# Editing a minibinder against a peptidyl-prolyl isomerase

The target is a peptidyl-prolyl cis-trans isomerase from Pseudomonadota.

Target sequence: MTDSTNNAAAGDELVLPSGVKLTFKKRGTGTQKPTPNSIVEVHYEGTFLDGRVFDSSIKRNEKISFPLNRVIPAWTQALCEMVVGDRAIVFCPSDTAYGARGAGPIPGNTDLVFDVELFDIR

Starting binder sequence: MSLKDFAEERLFEIAAKYGEEYGNLQIMSAANRAVQYYLKNEGTPEELAEELFEIYKKEHGELYSEEELEELREIIRDAFQDIKELAEEYERLQ

Predicted starting complex, target first:
């Protein structure tokens, strides 16, 4: 794959067995990937499929840290495929997110999309 | 070690208290945001919690029922009390 950062957009996709799909917008230069026990530092924006934002760190310019063994399964799976500097659009089937129960403003059986950029792994 | 670093190491304790009711990712985000807000702003924990709650309500309030908004307010208030206690513990360790 040629270096797509010089072309302003990358279209690389990775579809995981669970149905989680990463579409890479930017590829980092690191080689280390998180493990399920890692703490990651990210910017993210979560949206419903219709584009409504339900949470975002980007608008407030505040990076957020998450332990990957305590987040939704889609995040654990997706972040473990990323390196520092990657930015990806992560499609999360509902059974990898909040399932039939939902969570707060997220209804049950709702697929989600996250725009996630990885800044640090601990 | 800074208070921010200390708080992040203890983030699991803060988030675990609230995570079962609103999903881990959203609660983890809220806890992290509350720590950062406490560190960047002056005020009592009660004042800061109300300020952050009003920001959430303005940003996303249309997604919540009135009952859910009141629950969110209480979670944020409790989080700032926990953060105050954490900050006091940190000062004792210096």
């Amino acid at each position: 794959m040629t270096d797509s950062t010089n072309n302003a957009a990358a279209g690389d996709e990775l579809v995981l067995p669970s149905g989680v799909k990463l579409t890479f917008k930017k590829r980092g230069t690191g080689t280390q990937k998180p493990t399920p026990n890692s703490i990651v530092e990210v910017h993210y924006e979560g949206t419903f499929l219709d584009g409504r934002v339900f949470d975002s760190s980007i608008k407030r310019n505040e990076k957020i840290s998450f332990p990957l063994n305590r987040v939704i399964p889609a995040w654990t799976q997706a972040l473990c495929e990323m390196v520092v500097g990657d930015r990806a659009i992560v499609f999360c089937p509902s059974d990898t997110a909040y399932g039939a129960r939902g969570a707060g403003p997220i209804p049950g059986n709702t697929d989600l999309v996250f725009d996630v950029e990885l800044f640090d792994i601990r | 070690m800074s208070l921010k670093d200390f708080a992040e190491e203890r983030l699991f304790e803060i988030a675990a208290k609230y995570g079962e009711e609103y999903g881990n990712l959203q609660i983890m985000s809220a806890a992290n945001r509350a720590v950062q807000y406490y560190l960047k702003n002056e005020g009592t924990p009660e004042e800061l919690a109300e300020e952050l709650f009003e920001i959430y309500k303005k940003e996303h309030g249309e997604l919540y029922s009135e009952e859910e908004l009141e629950e969110l307010r209480e979670i944020i208030r409790d989080a700032f009390q926990d953060i105050k206690e954490l900050a006091e513990e940190y000062e004792r360790l210096q």

All structures, and all judgments of whether an edit strengthens, weakens or maintains binding, are computed rather than measured.

## 1. F12Y+R33E

The candidate F12Y+R33E ranks worse than the parent, meaning the best design so far, and is dropped. In the parent, Phe12 on helix 1 lies against target Ile39, Pro67 and Arg70, while Arg33 on helix 2 sits beside the like-charged target Arg60. Reversing that charge looks helpful on paper, but the candidate cannot be placed reliably on the target. Either the new hydroxyl or the new acid could be responsible.

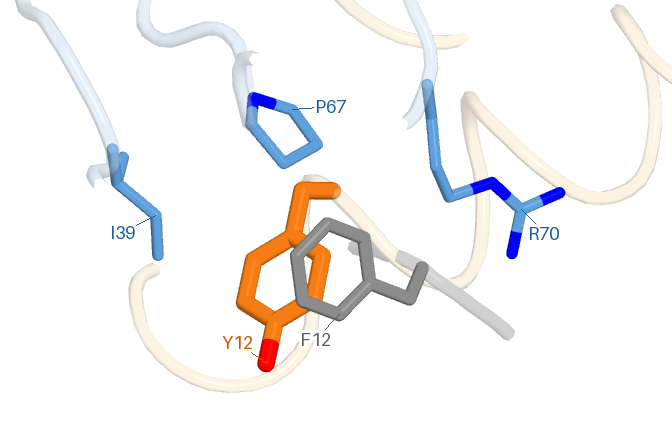
F12Y overlaid on the parent's pose, with the old side chain gray, the new one orange, and target Ile39, Pro67 and Arg70 blue. Only one of the repeated predictions is pictured each time, with dashes for its possible hydrogen bonds; some don't hold up in repeat predictions, and the text doesn't count them.

## 2. S29P

With S29P, computed binding goes down sharply, and the parent stays. Binder Ser29, in helix 2, hydrogen-bonds to target Tyr44. Proline has no hydroxyl for that bond and lacks the backbone NH that a helix relies on. No trustworthy pose emerges, so a lost bond and a distorted helix are only plausible explanations.

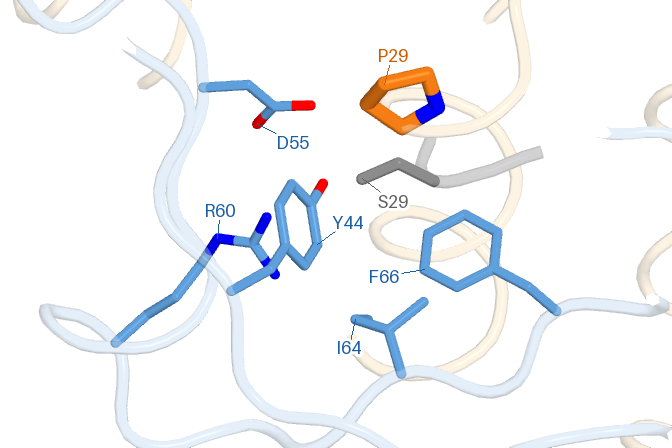
S29P overlaid on the parent's pose, with target Tyr44, Asp55, Arg60, Ile64 and Phe66.

## 3. N24E

N24E ranks about level with the parent and is not adopted. On binder helix 2, Asn24 hydrogen-bonds to the backbone of target Arg70. Glutamate instead rests against that arginine and forms a salt bridge with it, while binder Met28 loses its own contact there. The gains and losses appear to cancel.

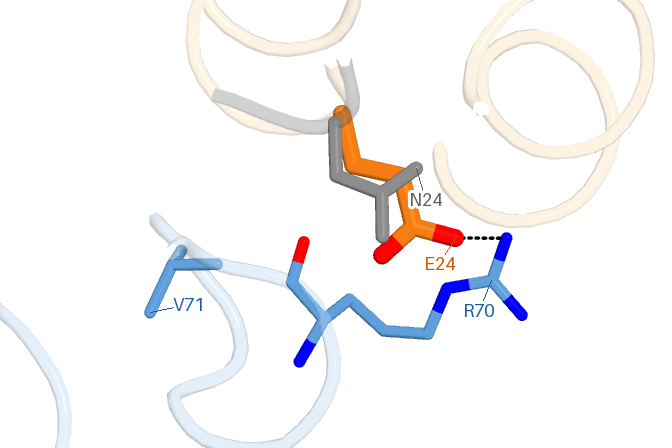
N24E beside target Arg70 and Val71.

## 4. D5N+Q26M

D5N+Q26M is predicted to bind more tightly and becomes the parent. On binder helix 1, Asp5 has no persistent partner, whereas Asn5 leans on target Arg122. On helix 2, Gln26 touches target Pro105, and Met26 reaches target Ala103 as well. A flexible, nonpolar side chain plausibly suits these small, nonpolar loop residues. Both edits add contact, however, so neither can take the credit alone.

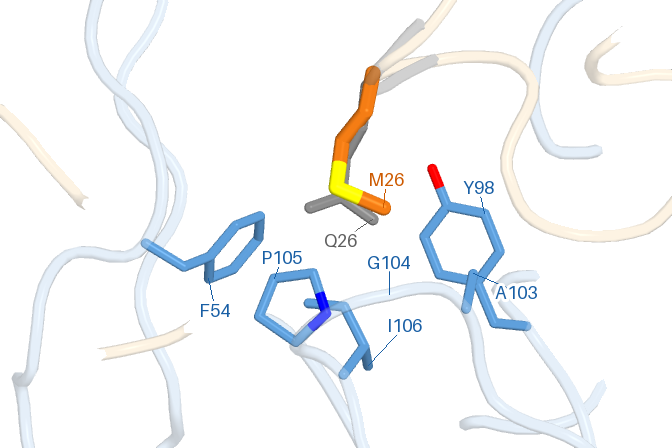
Q26M among target Phe54, Tyr98, Ala103, Gly104, Pro105 and Ile106.

## 5. E9R

E9R is computed to be strongly unfavorable and is discarded. Binder Glu9, on helix 1, lies against target Ile39 and pairs with the positive charge of target Arg122. Arginine keeps neither interaction and finds no lasting replacement. The likely reason is that an attraction has been exchanged for a repulsion.

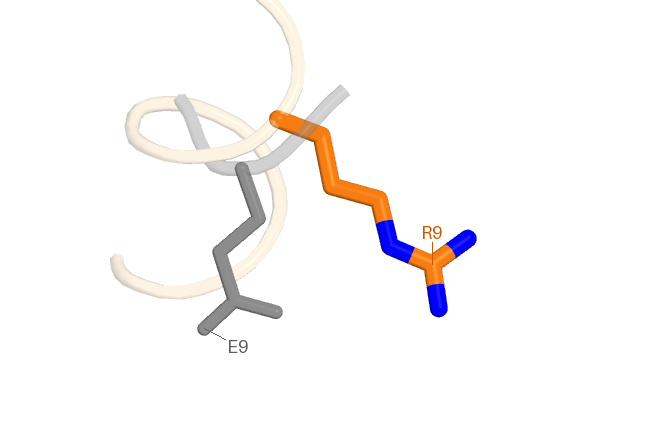
E9R with the parent overlaid on the new pose and no target residue near enough to draw.

## 6. N5Q+N32I

By the score, N5Q+N32I is far inferior, so the parent stands. Binder Gln5 loses the contact that Asn5 makes with target Arg122. On helix 2, Asn32 touches target Ile64 and Ser65 and hydrogen-bonds to the latter's backbone. Ile32 meets target Ile64 and Phe66, but its hydrocarbon side chain cannot make that bond. Its branched shape may fit this strand poorly, though the two edits cannot be separated.

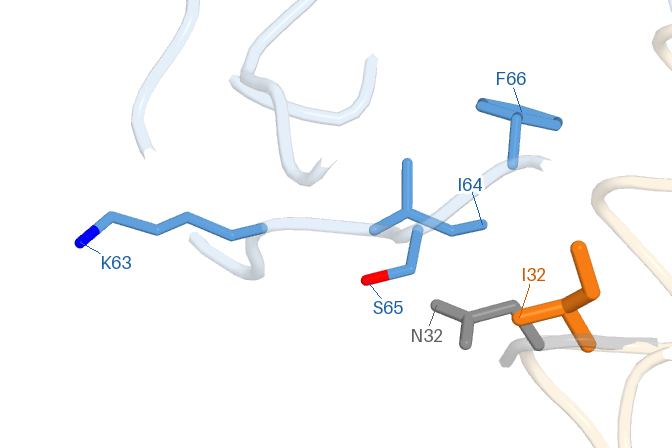
N32I alongside target Lys63, Ile64, Ser65 and Phe66.

## 7. E59A

E59A ranks far worse and is set aside. Binder Glu59, on helix 3, only grazes target Arg60, and alanine makes no stable contact. Elsewhere, binder Asn5 gains a hydrogen bond to target Arg122, while binder Gln36 stops packing against target Glu62. These modest shifts do not explain so large a drop, although longer-range attraction to Arg60 might contribute.

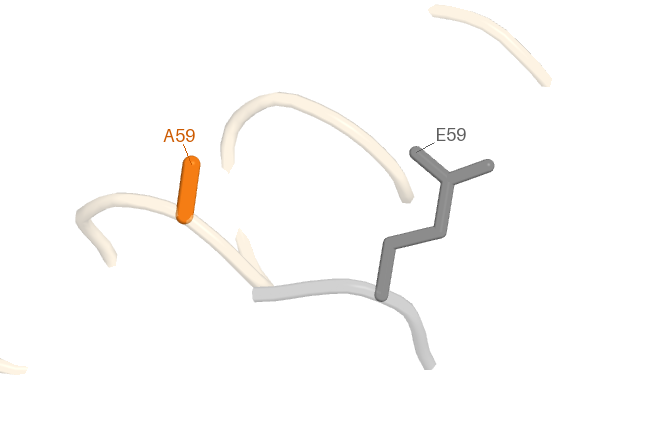
E59A with the parent superimposed on the new pose and no target residue within drawing range.

## 8. N5F

The N5F candidate is predicted to bind more weakly, and Asn5 stays. That binder asparagine rests against target Arg122, which phenylalanine merely brushes. An aromatic ring can stack on an arginine, but only with suitable geometry, and this position on helix 1 apparently does not offer it.

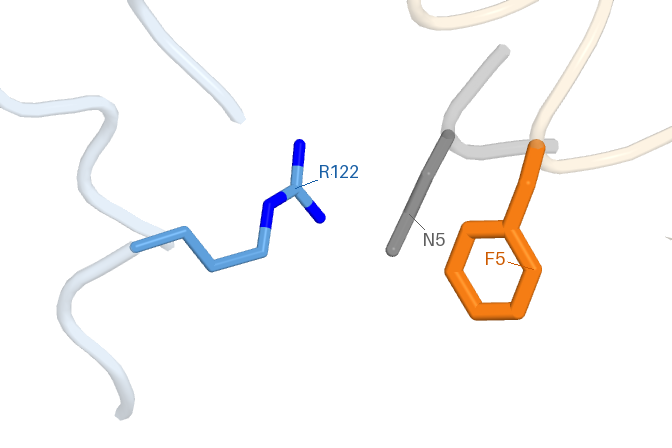
N5F next to target Arg122.

## 9. L25R

Computed binding falls steeply with L25R, which is rejected. Binder Leu25 projects from helix 2 into a hydrophobic pocket of target Phe66, Val71, Ile72, Trp75 and Phe114, and its backbone hydrogen-bonds to target Tyr98. The arginine candidate has no dependable pose. Burying a charge among those nonpolar side chains would probably cost too much in lost hydration.

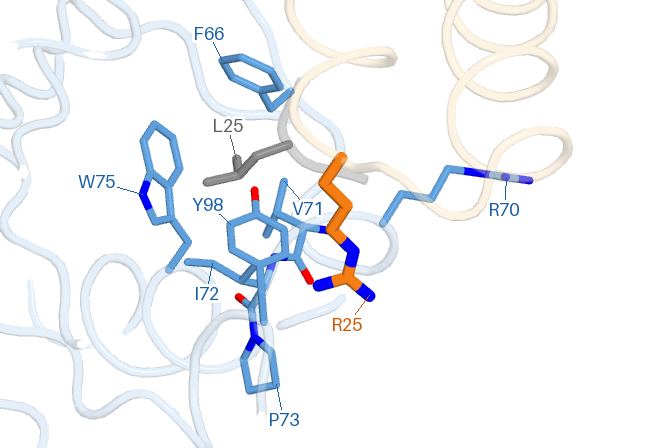
L25R with target residues including Phe66, Val71, Ile72, Trp75 and Tyr98.

## 10. A16E+A30L

A16E+A30L leaves computed binding essentially unchanged, and the parent is retained. On binder helix 1, Ala16 touches target Arg70, and Glu16 makes a salt bridge with it instead. Position 30, on helix 2, has no regular partner before or after.

Elsewhere, binder Tyr22 meets target Gly104, and binder Ser29 and His60 gain hydrogen bonds to target Asp55 and the Val53 backbone, respectively. Binder Leu25 loses its backbone bond to target Tyr98. Extra contacts evidently need not improve a prediction, perhaps because polar groups must give up water to form them.

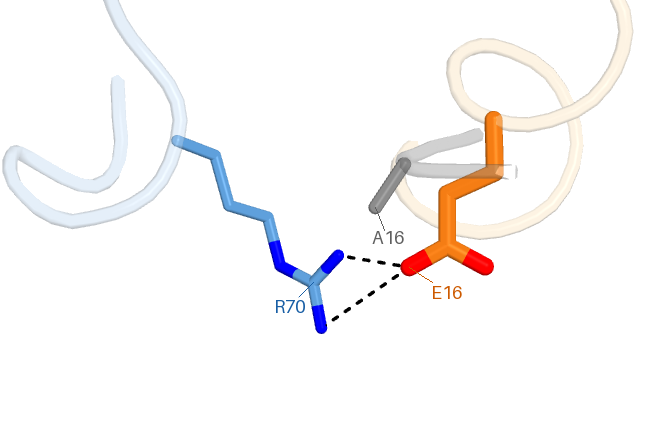
A16E beside target Arg70.

## 11. N5S+L63N

N5S+L63N is computed to be highly unfavorable, and neither edit is kept. Binder Ser5 hydrogen-bonds to target Arg122, replacing the asparagine's packing. On helix 3, Leu63 lies against target Phe54 and Pro105. Asn63 keeps the proline contact and bonds to the backbone of target Val53, but leaves Phe54. Uncovering that aromatic ring may be costly, though the serine could share the blame.

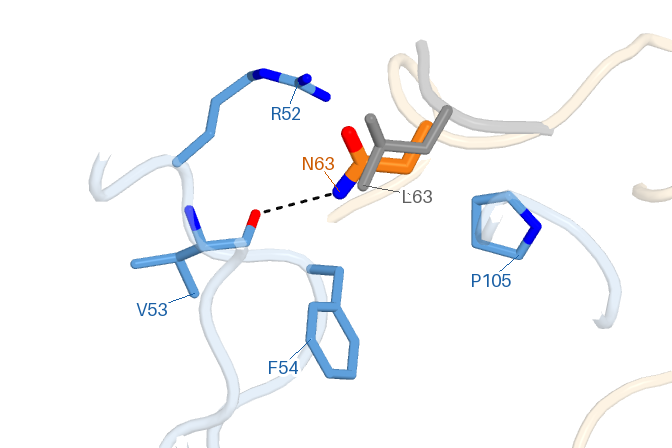
L63N with target Arg52, Val53, Phe54 and Pro105.

## 12. N32G

N32G ranks better and is carried forward. Glycine gives up binder Asn32's packing on target Ile64 and Ser65, along with the bond to the Ser65 backbone. Meanwhile, binder Arg33 settles onto target Ile64, and binder Glu13 gains a salt bridge to target Arg70. Glycine usually destabilizes a helix, but here removing the side chain may let other residues fit more closely.

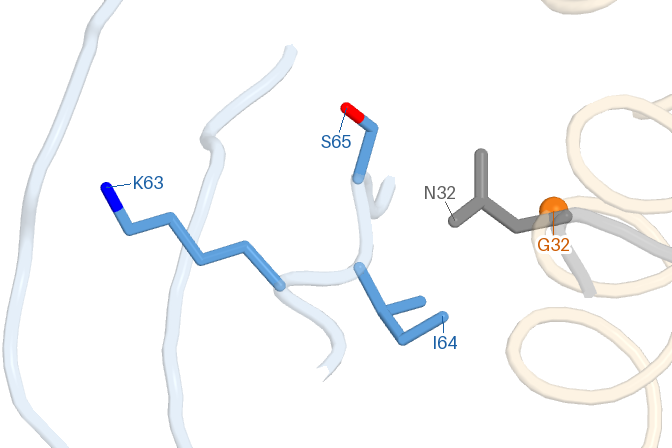
N32G facing target Lys63, Ile64 and Ser65.

## 13. L25S+E68I

L25S+E68I is predicted to bind much more weakly and goes no further. Binder Ser25 hydrogen-bonds to the backbone of target Ile72, but loses leucine's pocket packing and the bond to target Tyr98. On helix 4, Ile68 rests on target Gly104, which Glu68 scarcely reaches.

Binder Leu63 also gains target Phe48, while binder Asn5, Glu13 and Asn24 lose interactions with target Arg122, Arg70 and Val71, respectively. The vacated pocket is the likeliest cause, in keeping with L25R, although L25S is not tested alone.

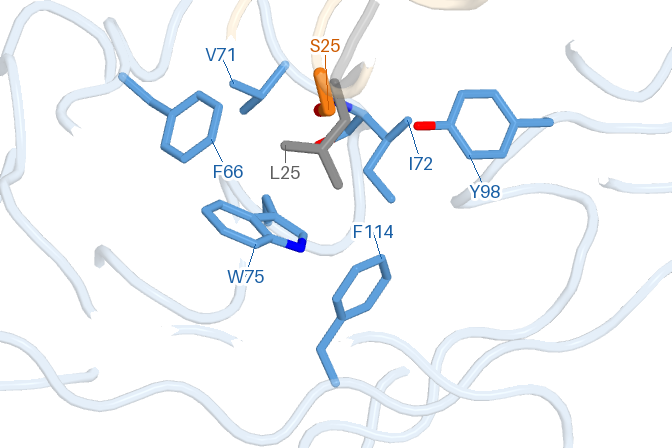
L25S amid target Phe66, Val71, Ile72, Trp75, Tyr98 and Phe114.

## 14. S29M

S29M is far inferior by the score, so serine remains. Binder Ser29 bonds to target Tyr44 and touches target Phe66. Methionine spreads across target Tyr44, Ile64, Phe66 and Trp75 but forfeits the hydrogen bond. Binder Glu13, Asn24 and Arg33 also lose interactions with target Arg70, Val71 and Ile64, respectively, suggesting that the added bulk shifts the binder. Together with S29P, this points to a site suited to a small hydrogen-bonding residue.

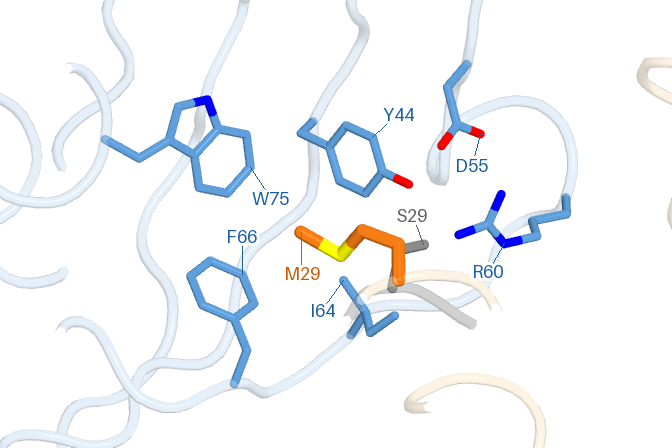
S29M with target Tyr44, Asp55, Arg60, Ile64, Phe66 and Trp75.

## 15. L63F

With L63F, computed binding goes up, and the candidate becomes the parent. Binder Leu63 at this stage contacts target Phe54, while Phe63 spans both Phe54 and target Pro105. Binder Glu20 also gains packing and a salt bridge with target Arg101. Aromatic rings pair well with other rings, including proline's, so a broader nonpolar face probably suits this patch. That reading also fits the loss of Phe54 contact with Asn63.

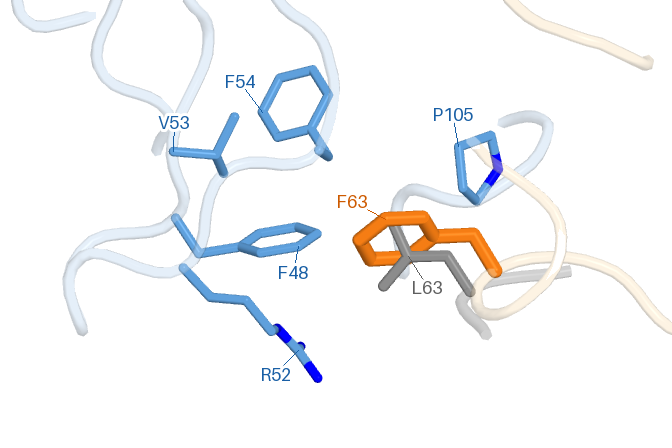
L63F among target Phe48, Arg52, Val53, Phe54 and Pro105.

## 16. G32N+L52F

G32N+L52F ranks far worse, leaving the parent in place. Unlike glycine, binder Asn32 touches target Ile64 and Ser65 and bonds to the Ser65 backbone. Position 52, on helix 3, has no lasting target contact with either side chain.

Binder Met26 gains target Ile106, but binder Glu13 and Ala16 lose their interactions with target Arg70, and binder Glu21 loses its backbone bond to target Gly104. The binder may be seated differently, and either edit could be the cause.

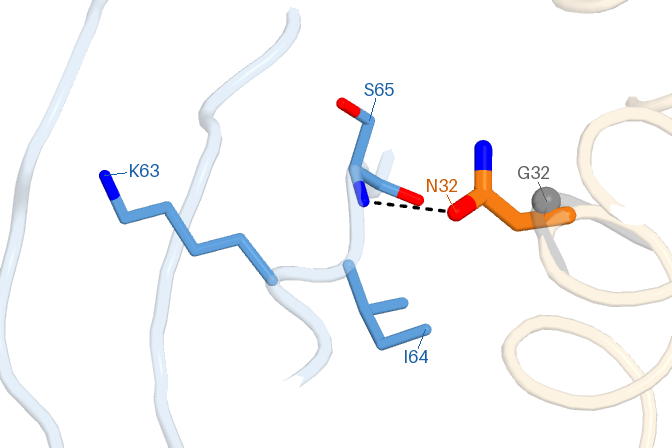
G32N beside target Lys63, Ile64 and Ser65.

## 17. A7L+G32N

Much weaker binding is predicted for A7L+G32N, and it is dropped. Binder Asn32 again restores the packing on target Ile64 and Ser65 and the hydrogen bond to that strand. Neither alanine nor leucine at binder position 7, on helix 1, engages the target consistently. Leucine might disturb the binder's own packing, but the contacts do not account for the result.

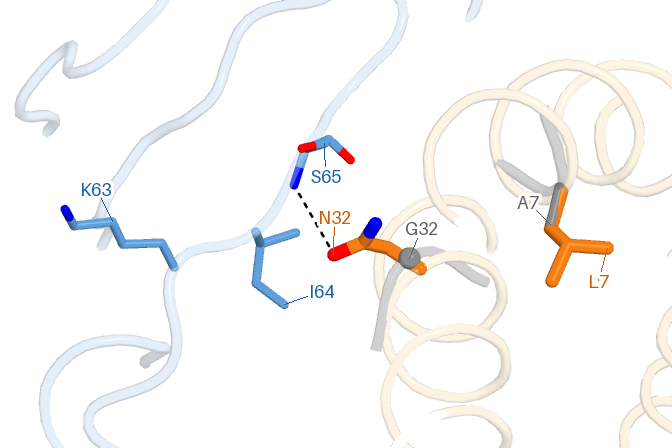
G32N and A7L, with target Lys63, Ile64 and Ser65.

## 18. A15M+G32N

A15M+G32N is superior by the score, and both edits pass into the parent. Binder Asn32 recovers the same contacts with target Ile64 and Ser65, while binder Gln36 loses a hydrogen bond to target Glu62. Position 15, on helix 1, has no stable target partner as alanine or methionine.

The same asparagine thus appears in candidates with opposite outcomes, which suggests that the accompanying edit matters. Met15 might adjust how the binder's helices sit together, but the interface contacts leave the gain unexplained.

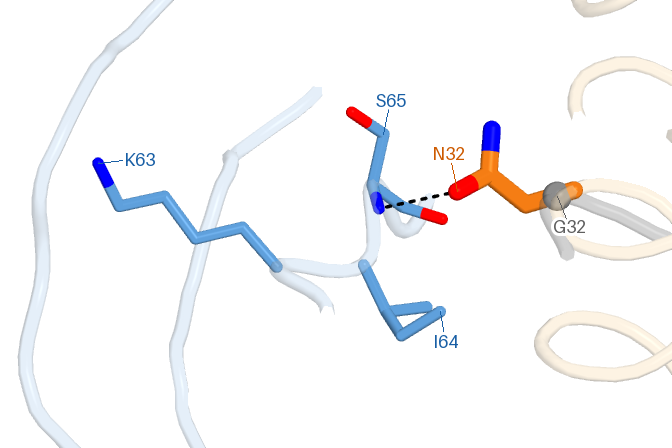
G32N alongside target Lys63, Ile64 and Ser65.

## 19. F12Y+N24D

F12Y+N24D is computed to be strongly unfavorable and is not kept. Binder Tyr12 loses the packing that Phe12 makes on target Ile39 and Pro67. Binder Asn24 touches target Arg70 and Val71 and bonds through its backbone to target Tyr98. Asp24 keeps Val71 and a bond to Tyr98 and adds one to the target Ile72 backbone, but leaves Arg70.

Binder Met26 gains target Tyr98 and Pro105, and binder Ser29 bonds to target Arg60. Helix 1, however, seems to pull away: its Lys4 no longer sits near target Arg122, its Glu8 loses the salt bridge there, and its Ala16 leaves target Arg70. Both candidates containing Tyr12 rank worse, so the hydroxyl is suspect, though neither isolates it.

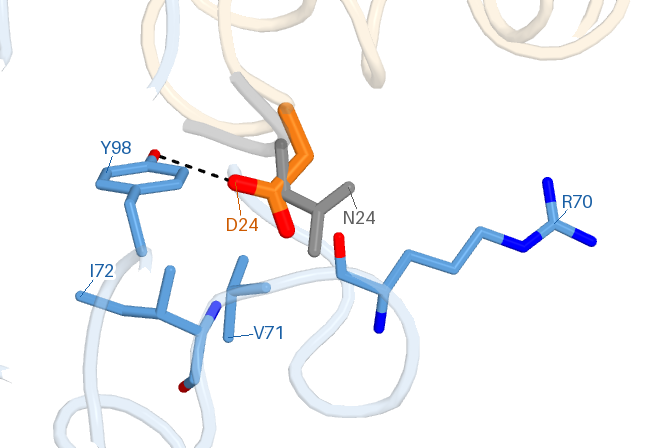
N24D with target Arg70, Val71, Ile72 and Tyr98.

## The resulting design

The best design is candidate 18, which differs from the start by D5N+A15M+Q26M+L63F, position 32 having returned to asparagine. It ranks far better than the starting binder, and its interface is predicted with confidence.

Final sequence: MSLKNFAEERLFEIMAKYGEEYGNLMIMSAANRAVQYYLKNEGTPEELAEELFEIYKKEHGEFYSEEELEELREIIRDAFQDIKELAEEYERLQ

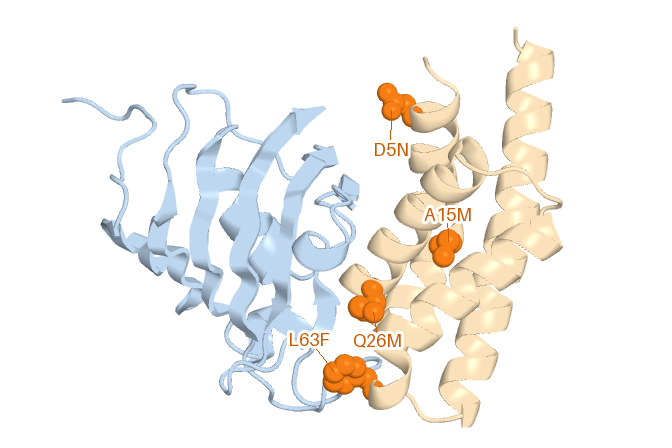
The whole final complex, with the target pale blue, the binder pale orange, and side chains that differ from the start as orange spheres.

## What this target wants from a binder

The predictions favor a hydrophobic anchor on helix 2, with binder Leu25 filling the pocket of target Phe66, Val71, Ile72, Trp75 and Phe114. One turn along, they favor a small polar residue, binder Ser29, bonded to target Tyr44. Binder position 32 can be glycine or asparagine, depending on the rest of the sequence.

On the flanks, the models favor nonpolar rings: binder Phe63 against target Phe54 and Pro105 and, on less direct evidence, binder Phe12 against target Ile39 and Pro67. Acidic binder residues complement the target's arginines, with Glu8 pairing with Arg122, Glu13 with Arg70 and Glu20 with Arg101. Binder Glu9 and Glu59 are also worth preserving. At binder position 5, asparagine is favored over phenylalanine, while Met15 and Met26 are supported only as members of paired edits.

The predictions argue against a charged or small polar residue at binder position 25, proline or bulk at 29, a positive charge at 9 and removal of the acid at 59. More tentatively, they disfavor tyrosine at 12, isoleucine at 32 and a polar side chain at 63.